# A helical minibinder against an AAA family ATPase

The starting design is a 93-residue minibinder that lays two helices across a group of strands and loops on its target, an AAA family ATPase (the sequence may be just one domain of it). All structures and binding effects described here are model predictions, not experimental findings.

Target sequence: MIIEEVSPGQKALYELATNANGEPELTISVNDQSITVNLAEKEQDVEVLVDISLGEGGTLIEGIGKWYVATIIIPPRTYHMVDTGQVNENGEPIMVPEADHVNPDNIKLCLWGLPEATVPTEGGSL

Starting design: NSNRRSSRRAARAARRLFRRLQRERAQAVIAELRRQIREVYQKSEEVQTAYLEAGGGADTEALLALLDNLADELIRLKRELKHYEAIDKELAQ

A model of the two together, with the target as the first chain:
């Protein structure tokens, strides 16, 4: 995963994990709040930007809010060709496209500086 | 009749050209929307940075108002982008 810090200050905590289906999940945490994003479910044939923000009352939300916390940039889905084991009318192998598994190494996480009153849960002090 | 076959061939070619031009137009709009979206993120970064560097005690109401306006603009741009991405996908079929 490509990490970019886009403004000064303390950042949200993040954790990349694999779920029971083998899919990468990214958890963004601010204080005692967290949001988990399934990166495979978000992936499309176009670039996808997933925003994590602080909304009303400092609530952590997935979406555009009053203060950006994180922006997840997911590149377009890629495909590879798979031999079906069958041949067409001309004796040529029949090939079909299959989506590649999402690769977290190609996903960019932009981390924004948190407001002064917001502190990560471990080791942080204001 | 050779005139009818010529006319049908010309009509099919015109439809293919028109569809290709429509798709190129949609893709140009998508590229411009993505550029504008990057500009909004860049401006938001500058405003959030200015807010944080103000030391927490300065009058920063104008900076927060700018962030709200930029968020509204981003919502509008992402809605437009989604609309043109749907058009491009339909034209690709």
């Amino acid at each position: 995963m490509i990490i970019e810090e886009v403004s000064p200050g303390q950042k949200a905590l993040y954790e990349l994990a694999t779920n029971a289906n083998g899919e990468p999940e990214l958890t963004i945490s601010v204080n005692d709040q967290s949001i988990t994003v399934n990166l495979a479910e978000k992936e499309q044939d176009v670039e996808v930007l997933v925003d994590i923000s602080l909304g009303e009352g400092g609530t952590l939300i997935e979406g555009i809010g009053k203060w950006y916390v994180a922006t997840i940039i997911i590149p377009p889905r890629t495909y590879h060709m798979v031999d079906t084991g069958q041949v067409n009318e001309n004796g040529e192998p029949i090939m079909v496209p299959e989506a590649d598994h999402v690769n977290p190494d190609n996903i960019k996480l932009c981390l924004w500086g948190l407001p002064e009153a917001t502190v990560p849960t471990e080791g942080g002090s204001l | 009749n050779s005139n009818r076959r010529s006319s049908r061939r010309a009509a099919r070619a015109a439809r293919r050209l028109f569809r290709r031009l429509q798709r190129e137009r949609a893709q140009a709009v998508i590229a411009e929307l993505r550029r504008q979206i990057r500009e909004v993120y860049q401006k938001s970064e500058e405003v959030q940075t200015a807010y944080l560097e103000a030391g927490g005690g300065a009058d920063t109401e104008a900076l927060l108002a700018l962030l709200d306006n930029l968020a509204d603009e981003l919502i509008r741009l992402k809605r437009e982008l989604k609309h043109y991405e749907a058009i491009d996908k339909e034209l690709a079929q």

On the binder's first helix, Tyr41 lies against the target's Leu49, Tyr68, Thr71 and Trp112 and hydrogen-bonds to its Asp51. Binder Ser44, Glu45, Gln48, Tyr51 and Leu52 continue along an aromatic patch formed by target Trp67, Tyr68 and Trp112. From the second helix, Leu74 and Ile75 meet the target's Ile64 loop. Salt bridges join binder Arg34 to target Glu47, and binder Lys78 to target Asp51.

## 1. E45Q, D68N and E85Q

With E45Q, D68N and E85Q together, computed binding goes down sharply. In the starting design, binder Glu45 rests on target Val6 and Trp112, Asp68 grazes target Lys66, and Glu85 lies against target Val46. Each mutation turns an acid into an amide of similar size, so altered charge is a plausible cause. The mutant cannot be placed reliably on the target, however, and no single mutation can be blamed. The starting design remains the running best.

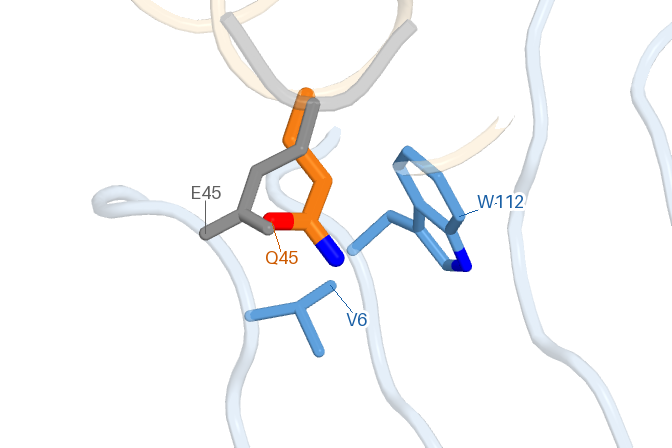
E45Q beside target Val6 and Trp112, with the old side chain in gray, the new one in orange and target residues in blue. Dashes in these pictures mark polar contacts in a single prediction; the description keeps to bonds found in a majority of the models.

## 2. L64M

L64M leaves computed binding about the same. Leu64, on the binder's second helix, only brushes target Trp67. The longer, more flexible methionine settles against both Trp67 and Lys66, and binder Asp68 forms a salt bridge with that lysine. The added contacts bring no evident advantage, and the mutation is not kept.

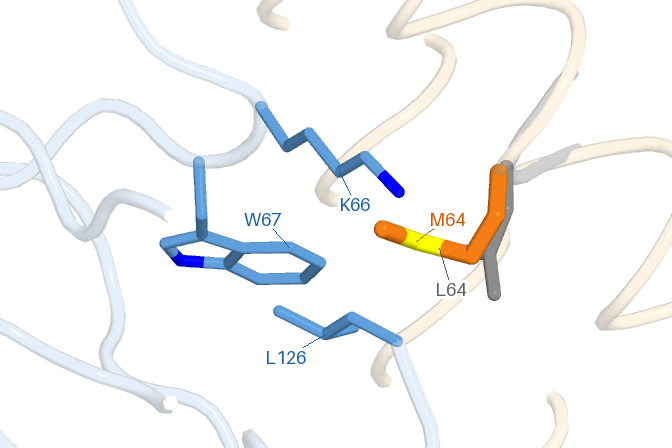
L64M with target Lys66 and Trp67.

## 3. E45R

Computed binding holds steady with E45R. Like the glutamate, the binder's new arginine lies against target Val6 and Trp112, and it adds a hydrogen bond to the Val6 backbone. Binder Lys78 also picks up target Ile64. Since reversing the charge is tolerated, the contact probably depends little on the charged tip. The running best keeps Glu45.

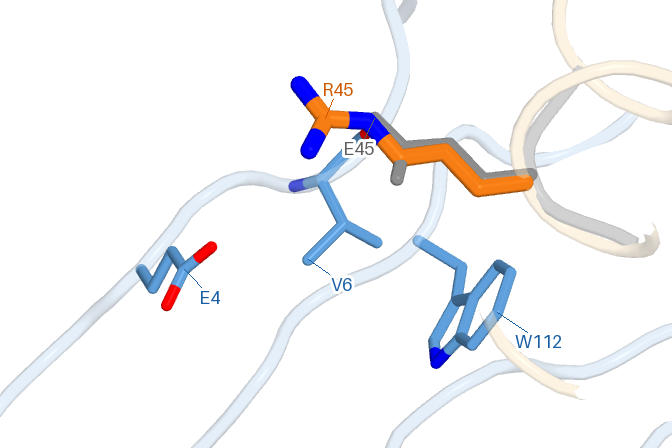
E45R with target Glu4, Val6 and Trp112.

## 4. A71Y

The mutation A71Y sends computed binding far down. Ala71, on the binder's second helix, faces target Ile64, Gly65 and Tyr68 and makes only light contact with them. With tyrosine here, the model finds no dependable arrangement of the complex. The likely reason is crowding: a methyl group fits beside the loop, whereas a rigid ring may hold the helix away. Alanine stays.

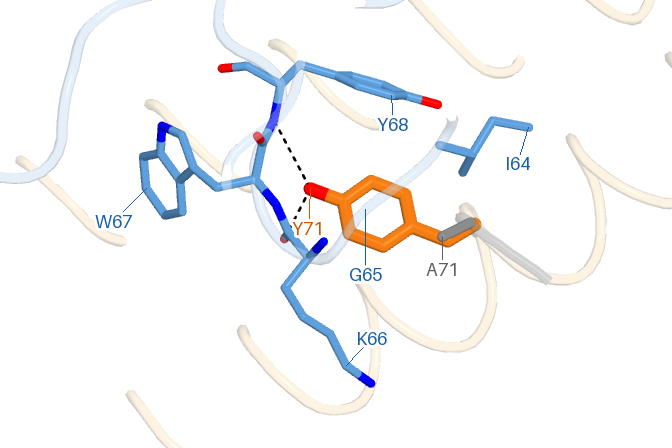
A71Y with the target stretch from Ile64 to Tyr68.

## 5. L74I

Under L74I, computed binding is essentially unchanged. Isoleucine branches closer to the backbone than leucine but is equally large and nonpolar, and it maintains the binder's contact with target Ile64. Elsewhere, binder Asp68 gains a salt bridge to target Lys66, while binder Tyr41 loses touch with target Thr71. The two isomers seem interchangeable here, and leucine is retained.

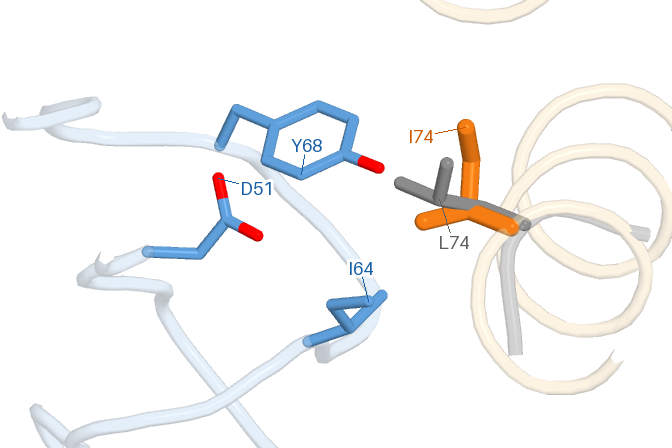
L74I with target Asp51, Ile64 and Tyr68.

## 6. R38Y

With R38Y, computed binding goes up. Arg38, on the binder's first helix, has no lasting contact with the target. Tyrosine hydrogen-bonds to target Glu47 and lies against target Leu49, while binder Arg34 and Lys78 add packing against those two residues, respectively. A ring bearing a hydroxyl appears well suited to a spot where an acid adjoins a hydrophobic strand residue. This mutant becomes the running best.

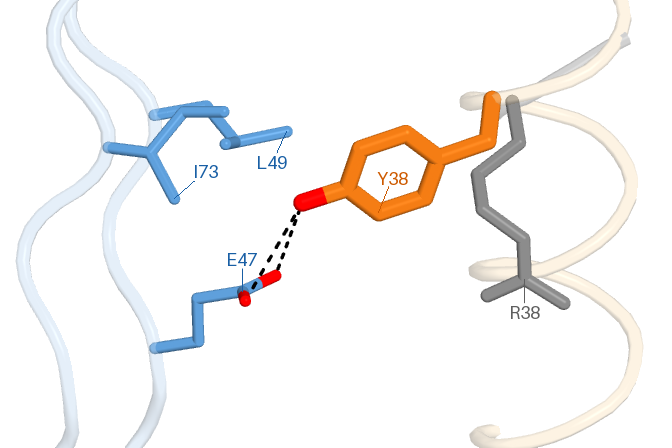
R38Y with target Glu47, Leu49 and Ile73.

## 7. Q48L, L52Y and L70Y

Combining Q48L, L52Y and L70Y drives computed binding steeply down. In the running best, binder Gln48 lies among target Trp67, Tyr68 and Trp112 and hydrogen-bonds to the Tyr68 backbone. Binder Leu52 contacts target Pro8, Trp67 and Gly113, and Leu70 just reaches target Tyr68.

The mutant yields no trustworthy placement. Leucine cannot make glutamine's side-chain hydrogen bond, and either tyrosine might crowd the interface, but these explanations cannot be separated. None of the mutations is kept.

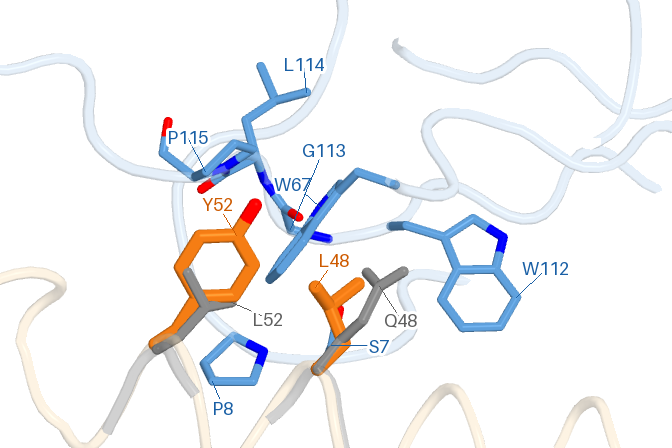
L52Y and Q48L, overlaid on the earlier design's pose, with target residues including Pro8, Trp67 and Trp112.

## 8. L74M

Computed binding goes up with L74M. In the running best, binder Leu74 contacts target Ile64 and Tyr68. Methionine keeps only the former, and binder Tyr41 also loses its contact with target Leu49, so the contacts do not account for the gain. An unbranched chain may fit beside Ile64 more comfortably than leucine or isoleucine does. Met74 joins Tyr38 in the running best.

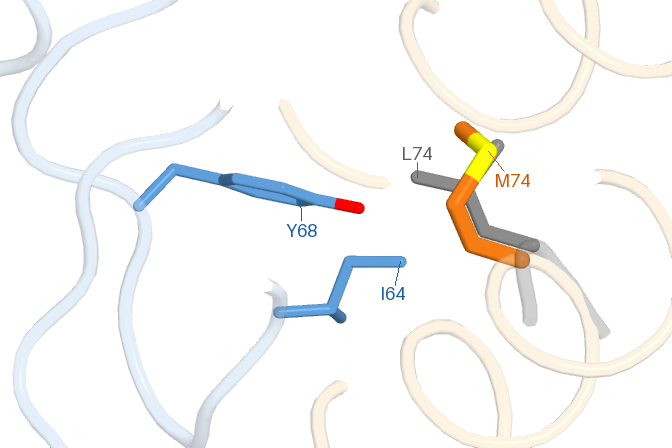
L74M with target Ile64 and Tyr68.

## 9. R12T

R12T makes no appreciable difference to computed binding. The position lies early in the binder's first helix, where neither arginine nor threonine engages the target steadily. Losing this positive charge apparently matters little to recognition, and the mutation is left behind.

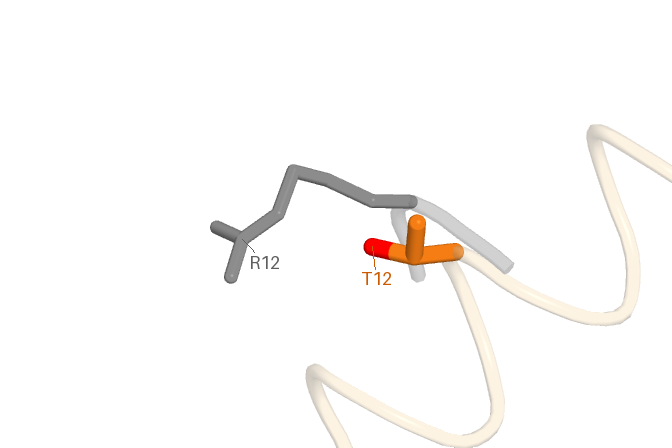
R12T, with no target residue near enough to draw.

## 10. N69D

After N69D, computed binding stays level. Although position 69 lies on the binder's second helix among interface residues, neither the amide nor the acid finds a regular partner on the target. The new charge is probably left to the solvent. The running best keeps Asn69.

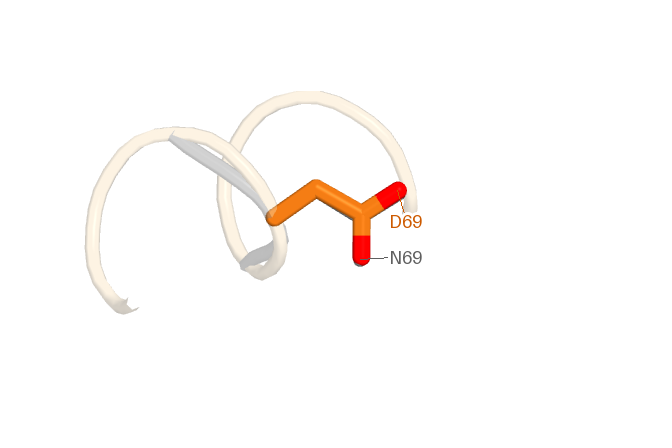
N69D, with no target residue within drawing range.

## 11. L52Q, D59E and A86G

The trio L52Q, D59E and A86G leaves computed binding much as it was. Binder Gln52 preserves the leucine's contact with target Trp67, gives up Pro8 and Gly113, and hydrogen-bonds to the backbone of target Leu114. Binder positions 59 and 86 have no persistent target contact before or after, while Asp68 moves against target Lys66. The hydrogen bond may offset the lost packing, though the accompanying mutations leave this uncertain. None is carried forward.

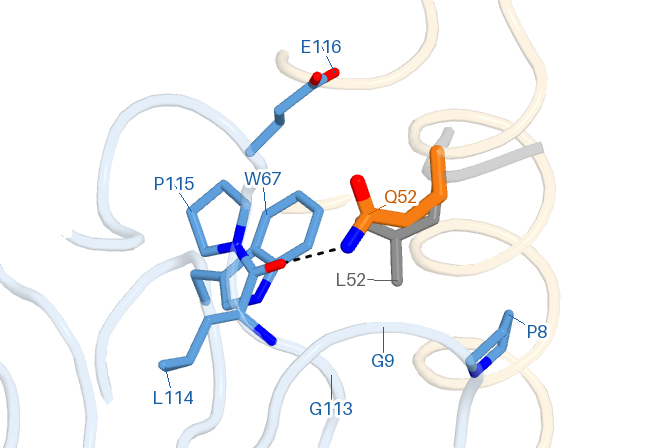
L52Q with target residues including Pro8, Trp67, Gly113 and Leu114.

## 12. L52E

With L52E alone, computed binding goes down a long way. Binder Leu52 rests on target Pro8, Trp67 and Gly113, but glutamate makes no stable contact, and the binder shifts. Binder Gln48 loses its hydrogen bond to the target's Tyr68 backbone, and packing disappears between binder Glu45 and target Trp112 and between binder Arg34 and target Glu47.

The similarly shaped glutamine is tolerated in the previous mutant, which points to charge as the problem. A carboxylate is costly to bury and cannot donate a hydrogen bond to a backbone carbonyl. Leucine stays.

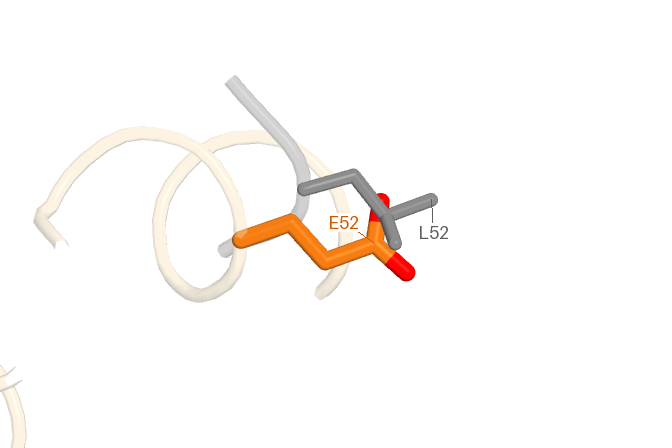
L52E, with the old binder overlaid on the new pose and no target residue close enough to draw.

## 13. E45Y, D68W and I75Y

When E45Y, D68W and I75Y are made together, computed binding goes down. Binder Tyr45 keeps target Val6 and Trp112 and adds Ser7. Trp68 presses on target Lys66, which the aspartate only skims, and Tyr75 takes over the isoleucine's contact with target Ile64. Binder Leu64 gains target Trp67, while Leu52 loses target Pro8.

The rings all find partners, so the contacts offer no clear reason for the decline. Their combined bulk may seat the helices less well. The running best is unchanged.

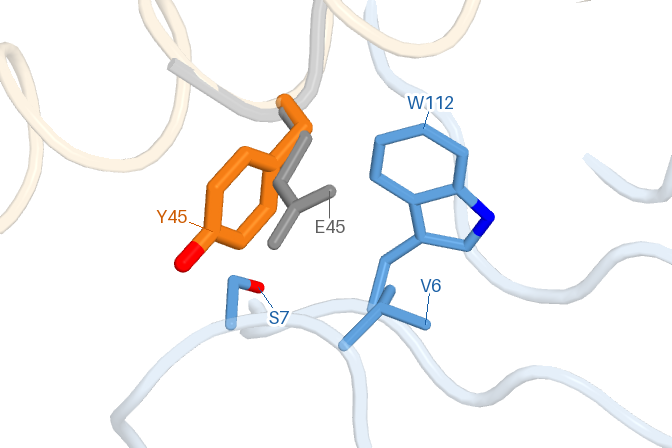
E45Y with target Val6, Ser7 and Trp112.

## 14. L17A, E45A and I75R

For L17A, E45A and I75R together, computed binding goes up. Binder position 17 has no consistent target contact in either form. Ala45 gives up target Val6 but still touches Trp112. Arg75 lies against target Ile64, as the isoleucine does, and adds a hydrogen bond to its backbone. Binder Leu52 loses target Pro8.

Arginine's hydrocarbon stem and polar tip could suit a loop offering both a nonpolar side chain and an accessible backbone, and alanine may ease the fit against Trp112. No mutation can be credited individually, and all three enter the running best.

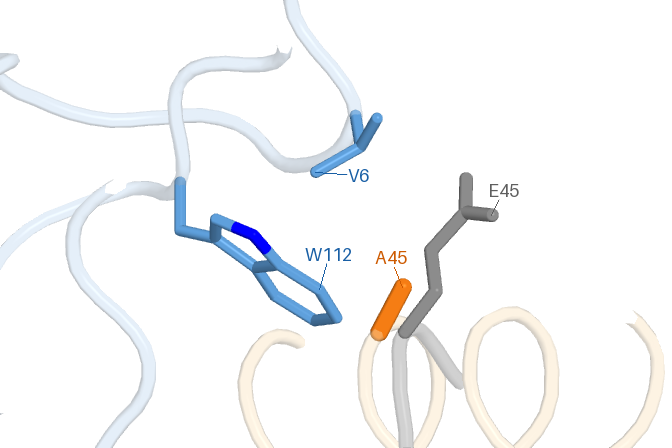
E45A with target Val6 and Trp112.

## 15. K78E

K78E makes computed binding go down. Lys78, on the binder's second helix, lies against target Leu49 and forms a salt bridge with target Asp51. Glutamate loses both and contacts target Ile64 instead. New contacts from binder Tyr41, Gln48 and Leu67, to target Leu49, the Gly113 backbone and Lys66 respectively, fail to compensate. The likeliest cause is that attraction to Asp51 has become repulsion. Lysine is retained.

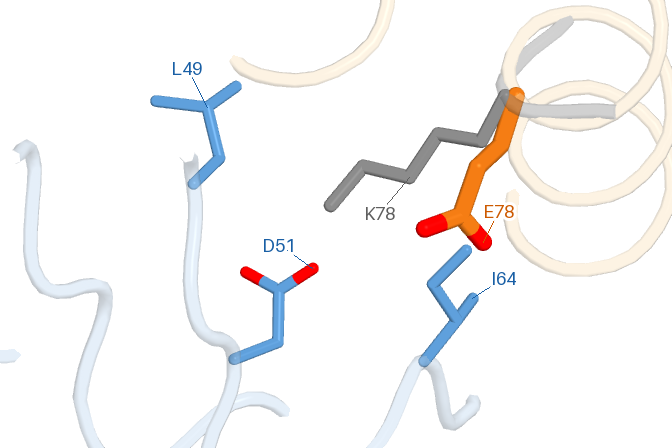
K78E with target Leu49, Asp51 and Ile64.

## 16. R34M

Computed binding scarcely moves with R34M. Arg34, on the binder's first helix, packs against target Glu47, forms a salt bridge with it and hydrogen-bonds to its backbone. Methionine only glances off target Glu47 and Leu49. The contacts do not explain why this costs so little, though a salt bridge at an interface's edge can be worth little when water competes for both partners. The mutation is not adopted.

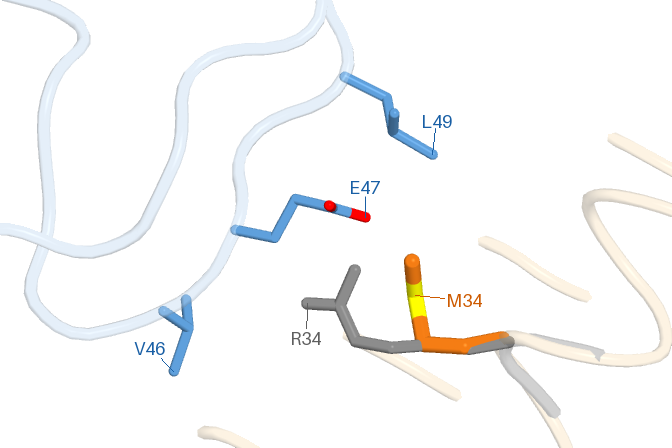
R34M with target Val46, Glu47 and Leu49.

## The final design

The best design overall is mutant 14, which carries L17A, R38Y, E45A, L74M and I75R. Its computed binding is far above that of the starting design, and its interface is predicted with confidence. In this complex, binder Tyr38 keeps its hydrogen bond to target Glu47 and rests against target Ile73.

Final sequence: NSNRRSSRRAARAARRAFRRLQRERAQAVIAELRRQIYEVYQKSAEVQTAYLEAGGGADTEALLALLDNLADEMRRLKRELKHYEAIDKELAQ

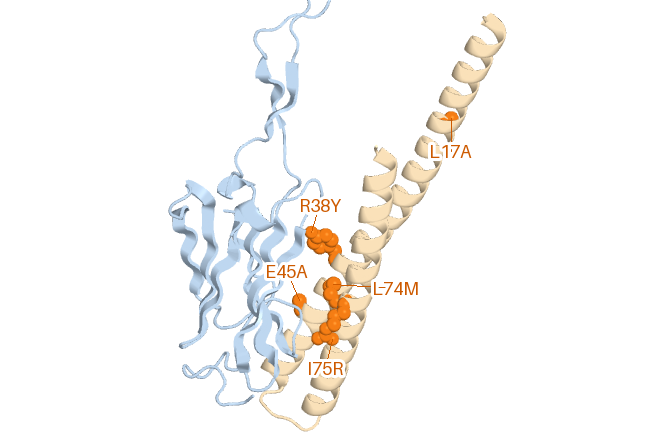
The whole final complex, with the target in pale blue, the binder in pale orange and side chains that differ from the start as orange spheres.

## What this target wants from a binder

The predictions favor a first helix that covers the target's Trp67, Tyr68 and Trp112. Binder Tyr41, Ser44, Gln48 and Tyr51 carry much of this surface, with hydrogen bonds from Tyr41 to target Asp51 and from Gln48 to the target's Tyr68 backbone, although none of them is tested alone. Tyrosine is favored at binder position 38, beside target Glu47. Position 52 suits an uncharged side chain that can lie on target Trp67, such as leucine or possibly glutamine. Position 45 accepts either charge, or alanine as in the best design, and the salt bridge from position 34 appears dispensable.

On the second helix, the predictions favor a small residue at 71, methionine at 74 against target Ile64, and lysine at 78 opposite target Asp51. Arginine at 75 fits the Ile64 loop, though its benefit is seen only alongside other mutations.

The clearest things to avoid are glutamate at 52 or 78 and a bulky ring at 71. The predictions also disfavor, as combinations, amides at 45, 68 and 85; aromatics at 45, 68 and 75; and leucine at 48 with tyrosines at 52 and 70. Extra contacts alone do not ensure better computed binding, which seems to depend more on matching the size and charge of each side chain to its site.